# Shaping a nanobody against a DUF302 protein

The nanobody covers a largely helical surface of a DUF302 domain-containing protein from Acidiferrobacter. This surface mixes acidic and basic side chains with nonpolar patches and extends to the target's C-terminal tail.

Target sequence: MRRTAVMRRFLIGAAFALGTVGTCYAHNPLNAIQGPHIDLDKTIIKVPLAKGVSPKSALQAMKIEADTVNMKYVGDLQLSKQLKNMGIKSGVLTVYEFCSPPIAHLMVDADPAFAAYLPCRITMVAAGGRVWLEMLNLNMIIDGAHLKGKLRTQALRVRDDLDSILWAGAKGNW

Starting nanobody: QVQLVESGGGLVQAEGSLRLSCLVSGDVFGKYDKGWYRQAPGKQREFVARIYTSGYIIYADSVRGRFTISKDNSKKTLYLQMGSLQPEDTAVYYCRLNPEVDYWGQGTQVTVSS

Computed backbone of the complex, before any changes:
């Protein structure tokens, strides 16, 4: 039964203390769900490219390592090229996308909310005179969602595979 | 100081077997992923097998079903059991710790004769 049966007005029915669900009416759901305060640096893993490693060499190493660990390189978003086409100066800013389709399927079957985290991404970004590779700290999701059993084992595998890809890119070797 | 020392290489007939060992010095054996790579003359170094700290194992397609990676934590030793060896398996085999570090052994020669 919807909110209105539970939502007796307090003037007419004070029992609505349990059933007052004014939040179920058409208001902005994002306003109803406050985001936590986070330390942004703790939400990611980042590693600078080693001296002498070009963005091109890093990408090649990432592709080779991805193949080694059976992660599919599924695409990229070249945001710095889009910025350049708009007349905005930018250092490198490119999102590289990787996927293990069987594990992604397993995760989404367990909880569709995981679809919002797909695909796994490693971003190359220029900052502070260096080029960095960055990705989500997947332990936030693995530990924060309390993953257990086979689901946890598979998520840890993806984490370890992406970590290998990240470091291969950063060091320019595989 | 970390050192990786491979042993067990040698000359073997096609279809034969060898077992490679890699002794890891220092207190790092359990901290990193461990693997085997190989390099044939004139070719790029290629991946052979890896065991993650989690225990998960991957193999290159060319060796899956013929090679087995394993470890003994108490002996700080990584193993590669190589079976059904073919001439194309001829290479120098290297032990490696990765990913945050990049420690390599000196290599051990494996030669498979027809």
């Amino acid at each position: 039964m919807r909110r209105t049966a539970v939502m007796r007005r307090f003037l007419i029915g004070a029992a609505f203390a349990l059933g007052t669900v004014g939040t179920c009416y058409a208001h902005n759901p994002l306003n109803a769900i406050q985001g936590p305060h986070i330390d942004l640096d703790k939400t990611i893993i980042k590693v600078p490219l080693a001296k002498g490693v070009s963005p091109k060499s890093a990408l090649q190493a990432m592709k080779i390592e991805a193949d080694t660990v059976n992660m599919k390189y599924v695409g990229d978003l070249q945001l710095s090229k889009q910025l350049k086409n708009m007349g905005i100066k930018s250092g490198v800013l490119t999102v590289y996308e990787f996927c293990s389709p069987p594990i992604a399927h397993l995760m989404v079957d367990a909880d569709p909310a995981f679809a919002a985290y797909l695909p796994c991404r490693i971003t190359m970004v220029a900052a502070g005179g260096r080029v960095w590779l960055e990705m989500l700290n997947l332990n936030m999701i693995i530990d924060g969602a309390h993953l257990k059993g086979k689901l946890r084992t598979q998520a840890l595998r993806v984490r370890d595979d992406l970590d290998s890809i990240l470091w291969a890119g950063a060091k320019g070797n595989w | 100081q970390v050192q990786l020392v491979e042993s067990g290489g040698g000359l073997v007939q096609a279809e034969g077997s060898l077992r490679l060992s890699c002794l890891v010095s220092g207190d790092v054996f359990g901290k990193y992923d461990k693997g085997w790579y190989r390099q044939a003359p004139g070719k790029q170094r290629e991946f052979v097998a890896r065991i993650y700290t989690s225990g998960y194992i991957i193999y290159a397609d060319s060796v899956r079903g013929r090679f087995t990676i394993s470890k003994d934590n108490s002996k700080k030793t990584l193993y590669l059991q190589m079976g059904s060896l073919q001439p194309e398996d001829t290479a120098v085999y290297y032990c490696r710790l990765n990913p945050e570090v990049d420690y390599w052994g000196q290599g051990t020669q494996v030669t498979v004769s027809s």

Numbering is sequential along each chain rather than following an antibody scheme. All structures and binding effects here are computed, and experiments would be needed to confirm them.

Initially, the binder's CDR2 loop faces target E65, T68, V69 and the helix carrying D161, while CDR3 reaches target W167 and the tail. In the binder's framework, Y37 meets target W174 and F47 rests on target T68. Each step changes the parent sequence, meaning the best binder design so far.

## Step 1

I58Y, R96A, P99Y and E100L alter both loops. Binder I58 touches target T68 and V69, R96 hydrogen-bonds to the tail, and P99 and E100 lie against target W167. Predicted affinity decreases sharply. No reliable binding arrangement emerges, so the loss cannot be traced to one change.

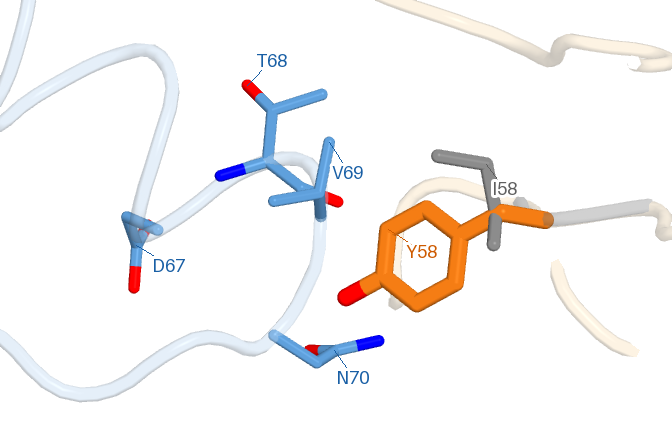
I58Y overlaid on the parent pose near target T68 and V69, with the old side chain gray, the new one orange and target residues blue. Each close-up shows one of several predicted models, with close polar atoms joined by dashes; a bond that most other predictions lack is treated as absent in the text.

## Step 2

S54N, Y56R, I58T and P99T replace residues that respectively graze target D160 and rest on R157, V69 and W167. The modelled interaction gets much weaker. With the binder's placement uncertain, contacts offer no explanation.

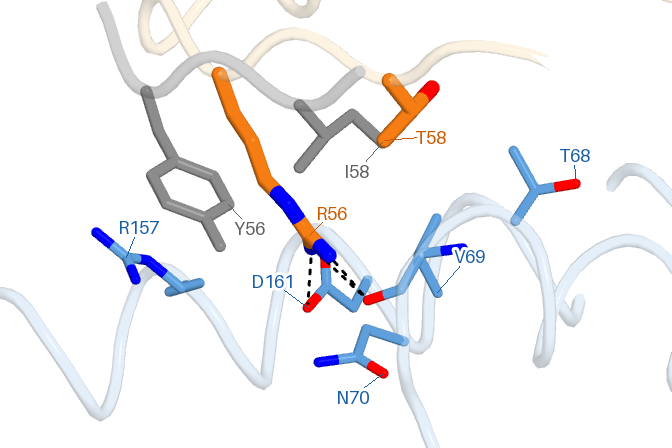
Y56R and I58T beside target V69, R157 and D161.

## Step 3

E100W, V101Y and D102T rework the stretch that touches target W167 and hydrogen-bonds to K171 and N173. This variant is expected to be a far weaker binder. Its orientation is unresolved, though adjacent bulky rings might crowd CDR3.

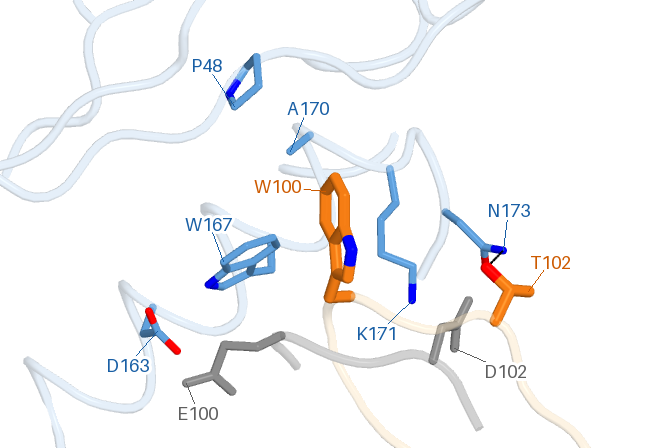
E100W and D102T near target W167, K171 and N173.

## Step 4

Y56Q removes a ring from target R157, R96N shortens a side chain bonded to the tail, and E100V removes an acid near target D163. Predicted affinity decreases greatly, leaving no dependable pose. Any relief of charge repulsion is apparently outweighed.

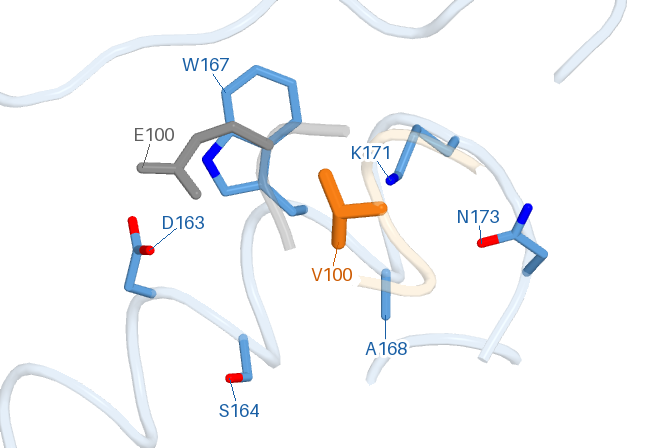
E100V superimposed on the parent pose beside target D163 and W167.

## Step 5

Y52H and D102T replace hydrogen-bond partners of target D161 and N173, while S54M enlarges a residue grazing target D160. The modelled interaction gets far weaker. Disrupted hydrogen bonds could contribute, but the structure is too uncertain to tell.

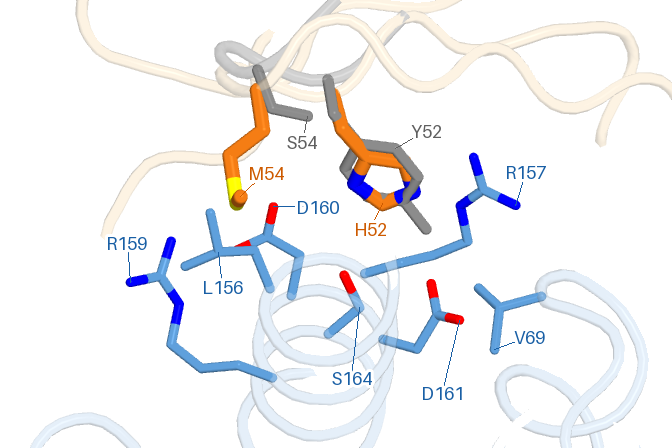
Y52H and S54M overlaid on the parent pose near target D160 and D161.

## Step 6

Y56H puts a smaller ring where tyrosine lies against target R157. Predicted affinity increases, and this becomes the parent sequence.

Binder H56 still rests on target R157 and now hydrogen-bonds to it, while binder S54 gains a hydrogen bond to target D160. The binder gives up I58's contact with target T68 and the backbone bonds from P99 and V101 to target K171. Histidine's compact ring can donate or accept hydrogen bonds, which probably suits this charged patch.

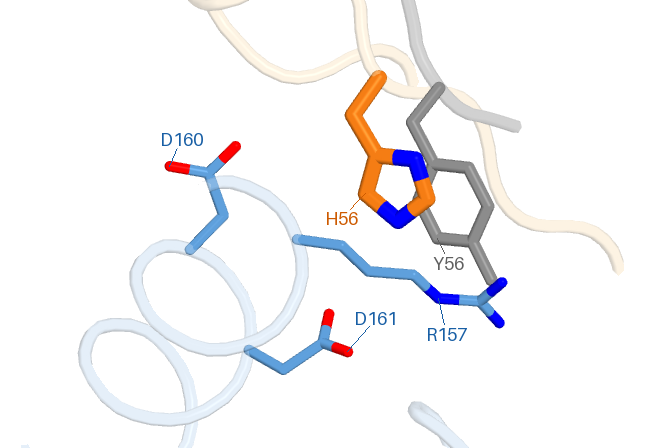
Y56H beside target R157, D160 and D161.

## Step 7

R50N replaces an arginine that forms a salt bridge with target E65. Alongside it, R96N and P99I alter partners of target W174 and W167. A much weaker binder is expected, with no clear docking position. Asparagine may lack the reach or charge of the arginines.

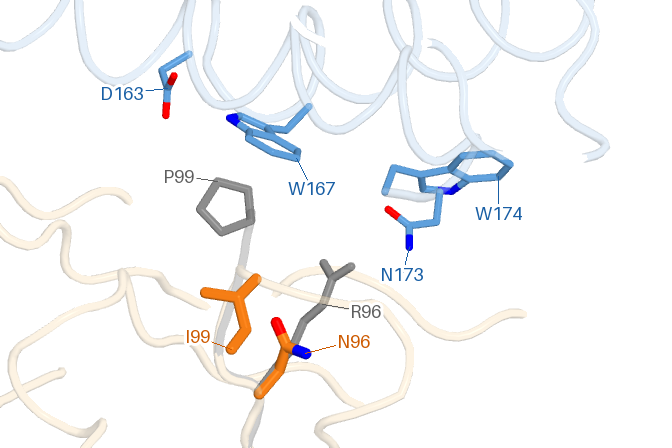
P99I and R96N placed on the parent pose near target W167 and W174.

## Step 8

R50D alone reverses the charge of the residue that pairs with target E65 and hydrogen-bonds to S164. Predicted affinity decreases steeply, and no trustworthy complex results. The likely reason is that a short acid cannot make the salt bridge and would instead repel target E65.

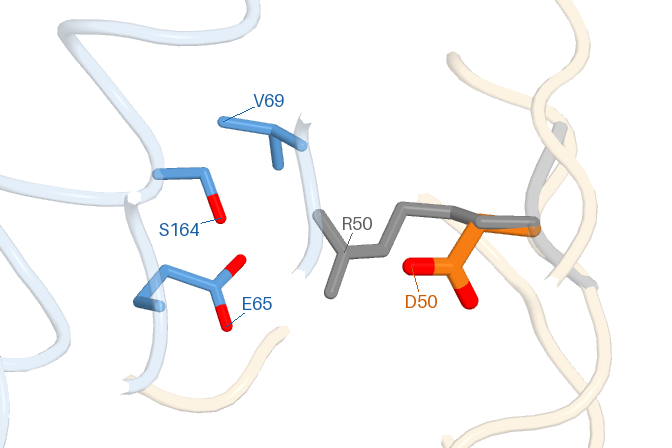
R50D overlaid on the parent pose beside target E65 and S164.

## Step 9

R50S and Y52A trim side chains bonded to target E65 and D161, while I58Y enlarges one touching V69. The modelled interaction gets much weaker, without a settled pose. Losing binder R50 is a plausible cause, given step 8.

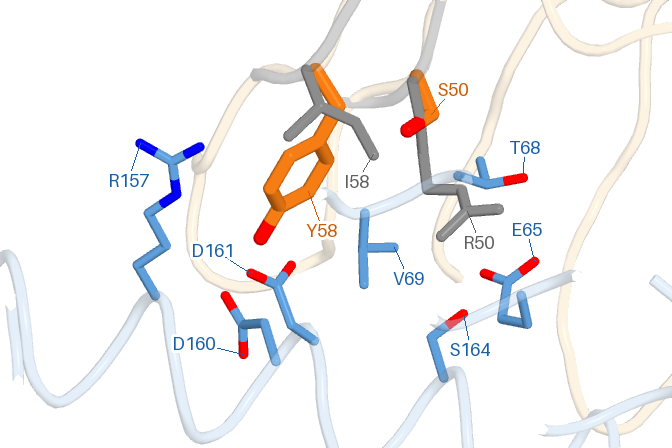
I58Y and R50S superimposed on the parent pose near target E65, V69 and D161.

## Step 10

I58Y now accompanies N98Q and E100R. Binder I58 touches target V69, N98 has no steady partner, and E100 rests on target W167, close to the similarly charged D163. The design is expected to be a stronger binder, and all three changes enter the parent sequence.

Binder Y58 lies against target V69, N70 and D161, hydrogen-bonding to D161 and the V69 backbone. Binder R100 stays on target W167 and forms a salt bridge with D163, while binder Q98 only brushes target S164. The binder's S54 hydrogen bond disappears. Tyrosine's broader reach and the switch from repulsion to attraction may both help, although neither is isolated. I58Y also appeared in steps 1 and 9, so a poor combination need not condemn each member.

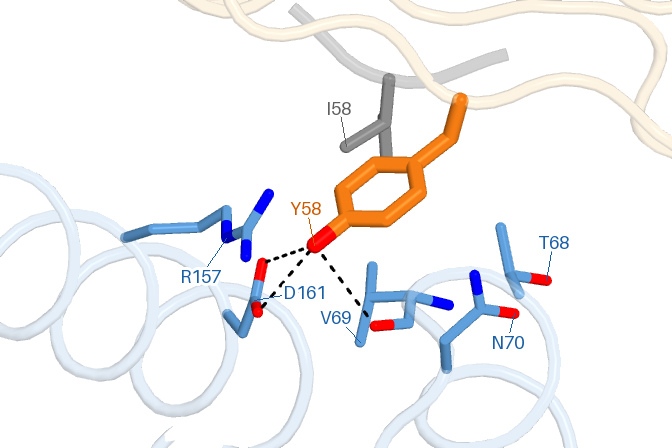
I58Y among target V69, N70 and D161.

## Step 11

Y32L and D33N change CDR1 residues without lasting target contacts. With them, Y52F removes the hydroxyl from a residue bonded to target D161, and P99G removes a ring touching target D163, S164 and W167. Predicted affinity increases, and all four changes carry forward.

Binder F52 nestles against target V69, D160, D161 and S164, while binder H56 shifts its hydrogen bond from target R157 to D161. Binder G99 keeps a backbone bond to target K171, and R96 regains its bond to the target W174 backbone. However, binder R100 loses its salt bridge and R50 its bond to target S164. Better ring packing and a more flexible CDR3 may compensate. The CDR1 changes still make no steady contact, though indirect effects are possible.

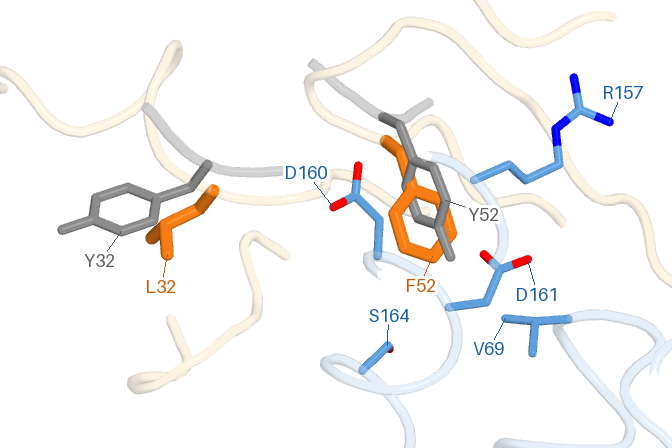
Y52F and Y32L, shown with target V69, D160, D161 and S164.

## Step 12

H56E replaces the ring that rests on target R157 and bonds to D161. The modelled interaction gets far weaker, and the binder cannot be reliably placed. Although glutamate could pair with target R157, repulsion from neighbouring D160 and D161, together with lost ring packing, probably dominates.

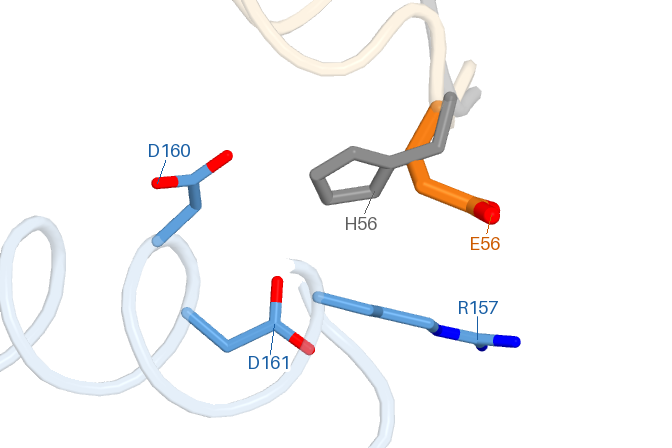
H56E beside target R157, D160 and D161.

## Step 13

S54N, R96P, G99P and R100K affect residues that respectively skim target D160, bond to the tail, bond to K171 and rest on W167. Predicted affinity decreases heavily. The geometry is unresolved, but prolines restrict the backbone and might distort CDR3.

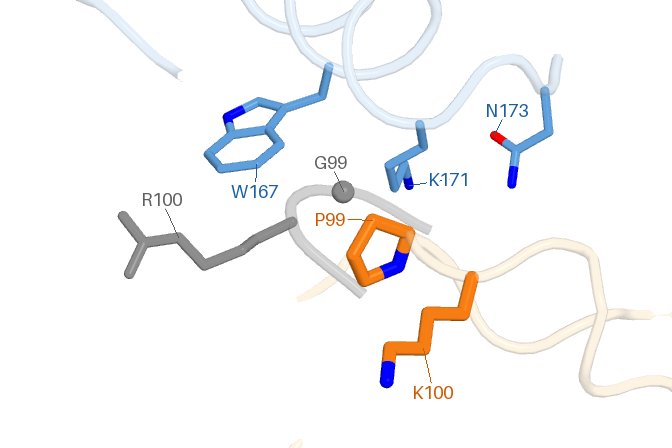
G99P and R100K overlaid on the parent pose near target W167 and K171.

## Step 14

R100K alone exchanges the basic side chain lying on target W167. Predicted affinity is essentially unchanged, and the parent sequence keeps arginine. Lysine makes the same contact, suggesting that either long, positive side chain serves and that step 13's loss arose mainly from its other changes.

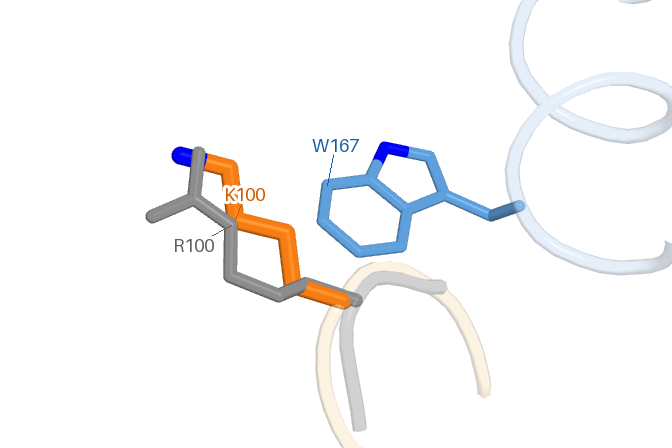
R100K beside target W167.

## Step 15

R50N, R96Q and R100S neutralize arginines contacting target E65, the tail and W167. The result is expected to be a much weaker binder, with no convincing pose. Losing the salt bridge to target E65 is again a suspect.

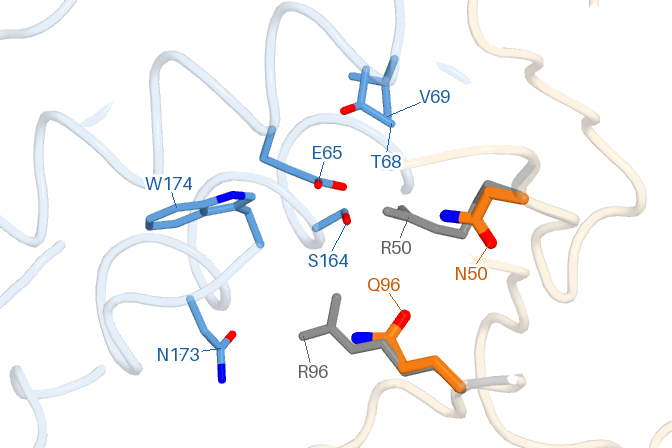
R50N and R96Q placed on the parent pose near target E65, N173 and W174.

## Step 16

F52Y and H56R change residues touching target D161, while G99N and R100E change partners of target K171 and W167. The modelled interaction gets far weaker. No firm arrangement explains this, although glutamate may restore repulsion with target D163.

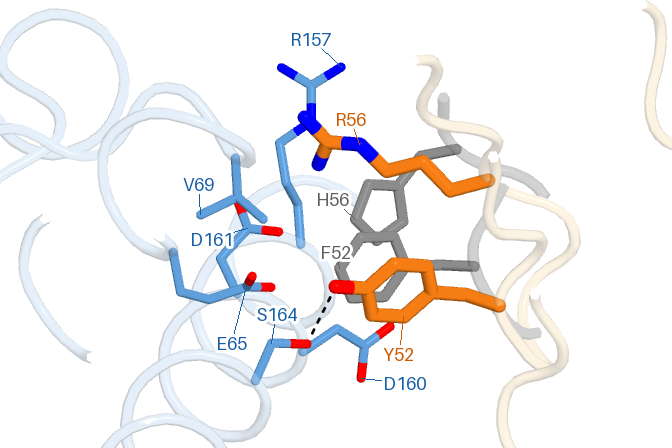
F52Y and H56R near target V69, R157 and D161.

## Step 17

S54T, H56R, Y58I and G99P alter residues that respectively graze target D160, rest on R157, link V69 with D161, and bond to K171. Predicted affinity decreases, and the parent sequence stands.

Binder R56 forms a salt bridge with target D161 and bonds to the V69 backbone, but sits near positive R157. Binder I58 touches target T68 and V69 without tyrosine's hydrogen bonds, and F52 loses contact with target V69 and S164. These costs seem to outweigh binder P99's renewed packing and R100's restored salt bridge.

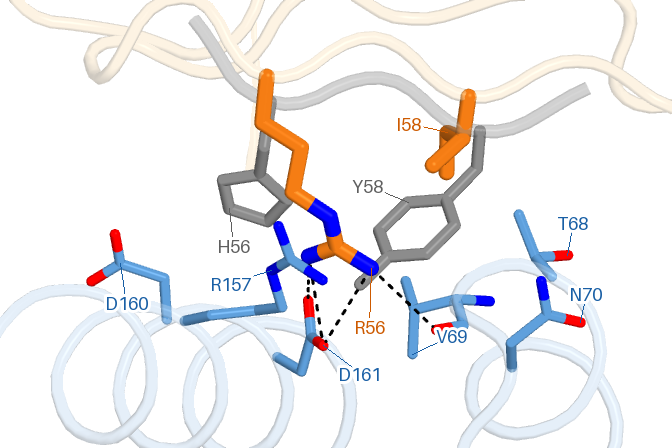
Y58I and H56R among target V69, N70, R157 and D161.

## What this target wants

The best design comes from step 11 and is expected to be a far stronger binder than the starting nanobody. It carries Y32L, D33N, Y52F, Y56H, I58Y, N98Q, P99G and E100R.

Final nanobody: QVQLVESGGGLVQAEGSLRLSCLVSGDVFGKLNKGWYRQAPGKQREFVARIFTSGHIYYADSVRGRFTISKDNSKKTLYLQMGSLQPEDTAVYYCRLQGRVDYWGQGTQVTVSS

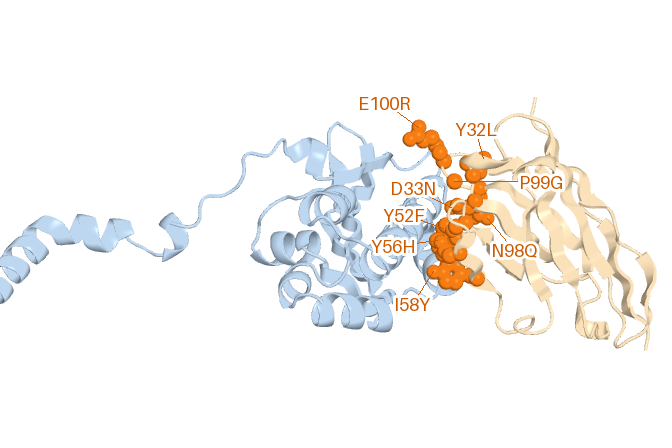
The final complex, with the target pale blue, the binder pale orange and side chains that differ from the start as orange spheres.

In the binder's CDR2, the predictions favor arginine at 50 facing target E65 and a compact, polar histidine at 56 between target R157 and D161. Single changes support both choices. With evidence only from combinations, they also favor phenylalanine at 52 and a hydrogen-bonding tyrosine at 58 over target V69 and D161.

In CDR3, the favored pattern is glycine at 99 and a long basic residue at 100 against target W167. Binder R96 and D102 hold the tail alongside Y37, while F47 covers target T68, though none of these is tested alone.

The predictions argue against acids at binder positions 50 and 56. They also suggest caution in replacing binder R96 or D102, since every combination that does so has much lower predicted affinity.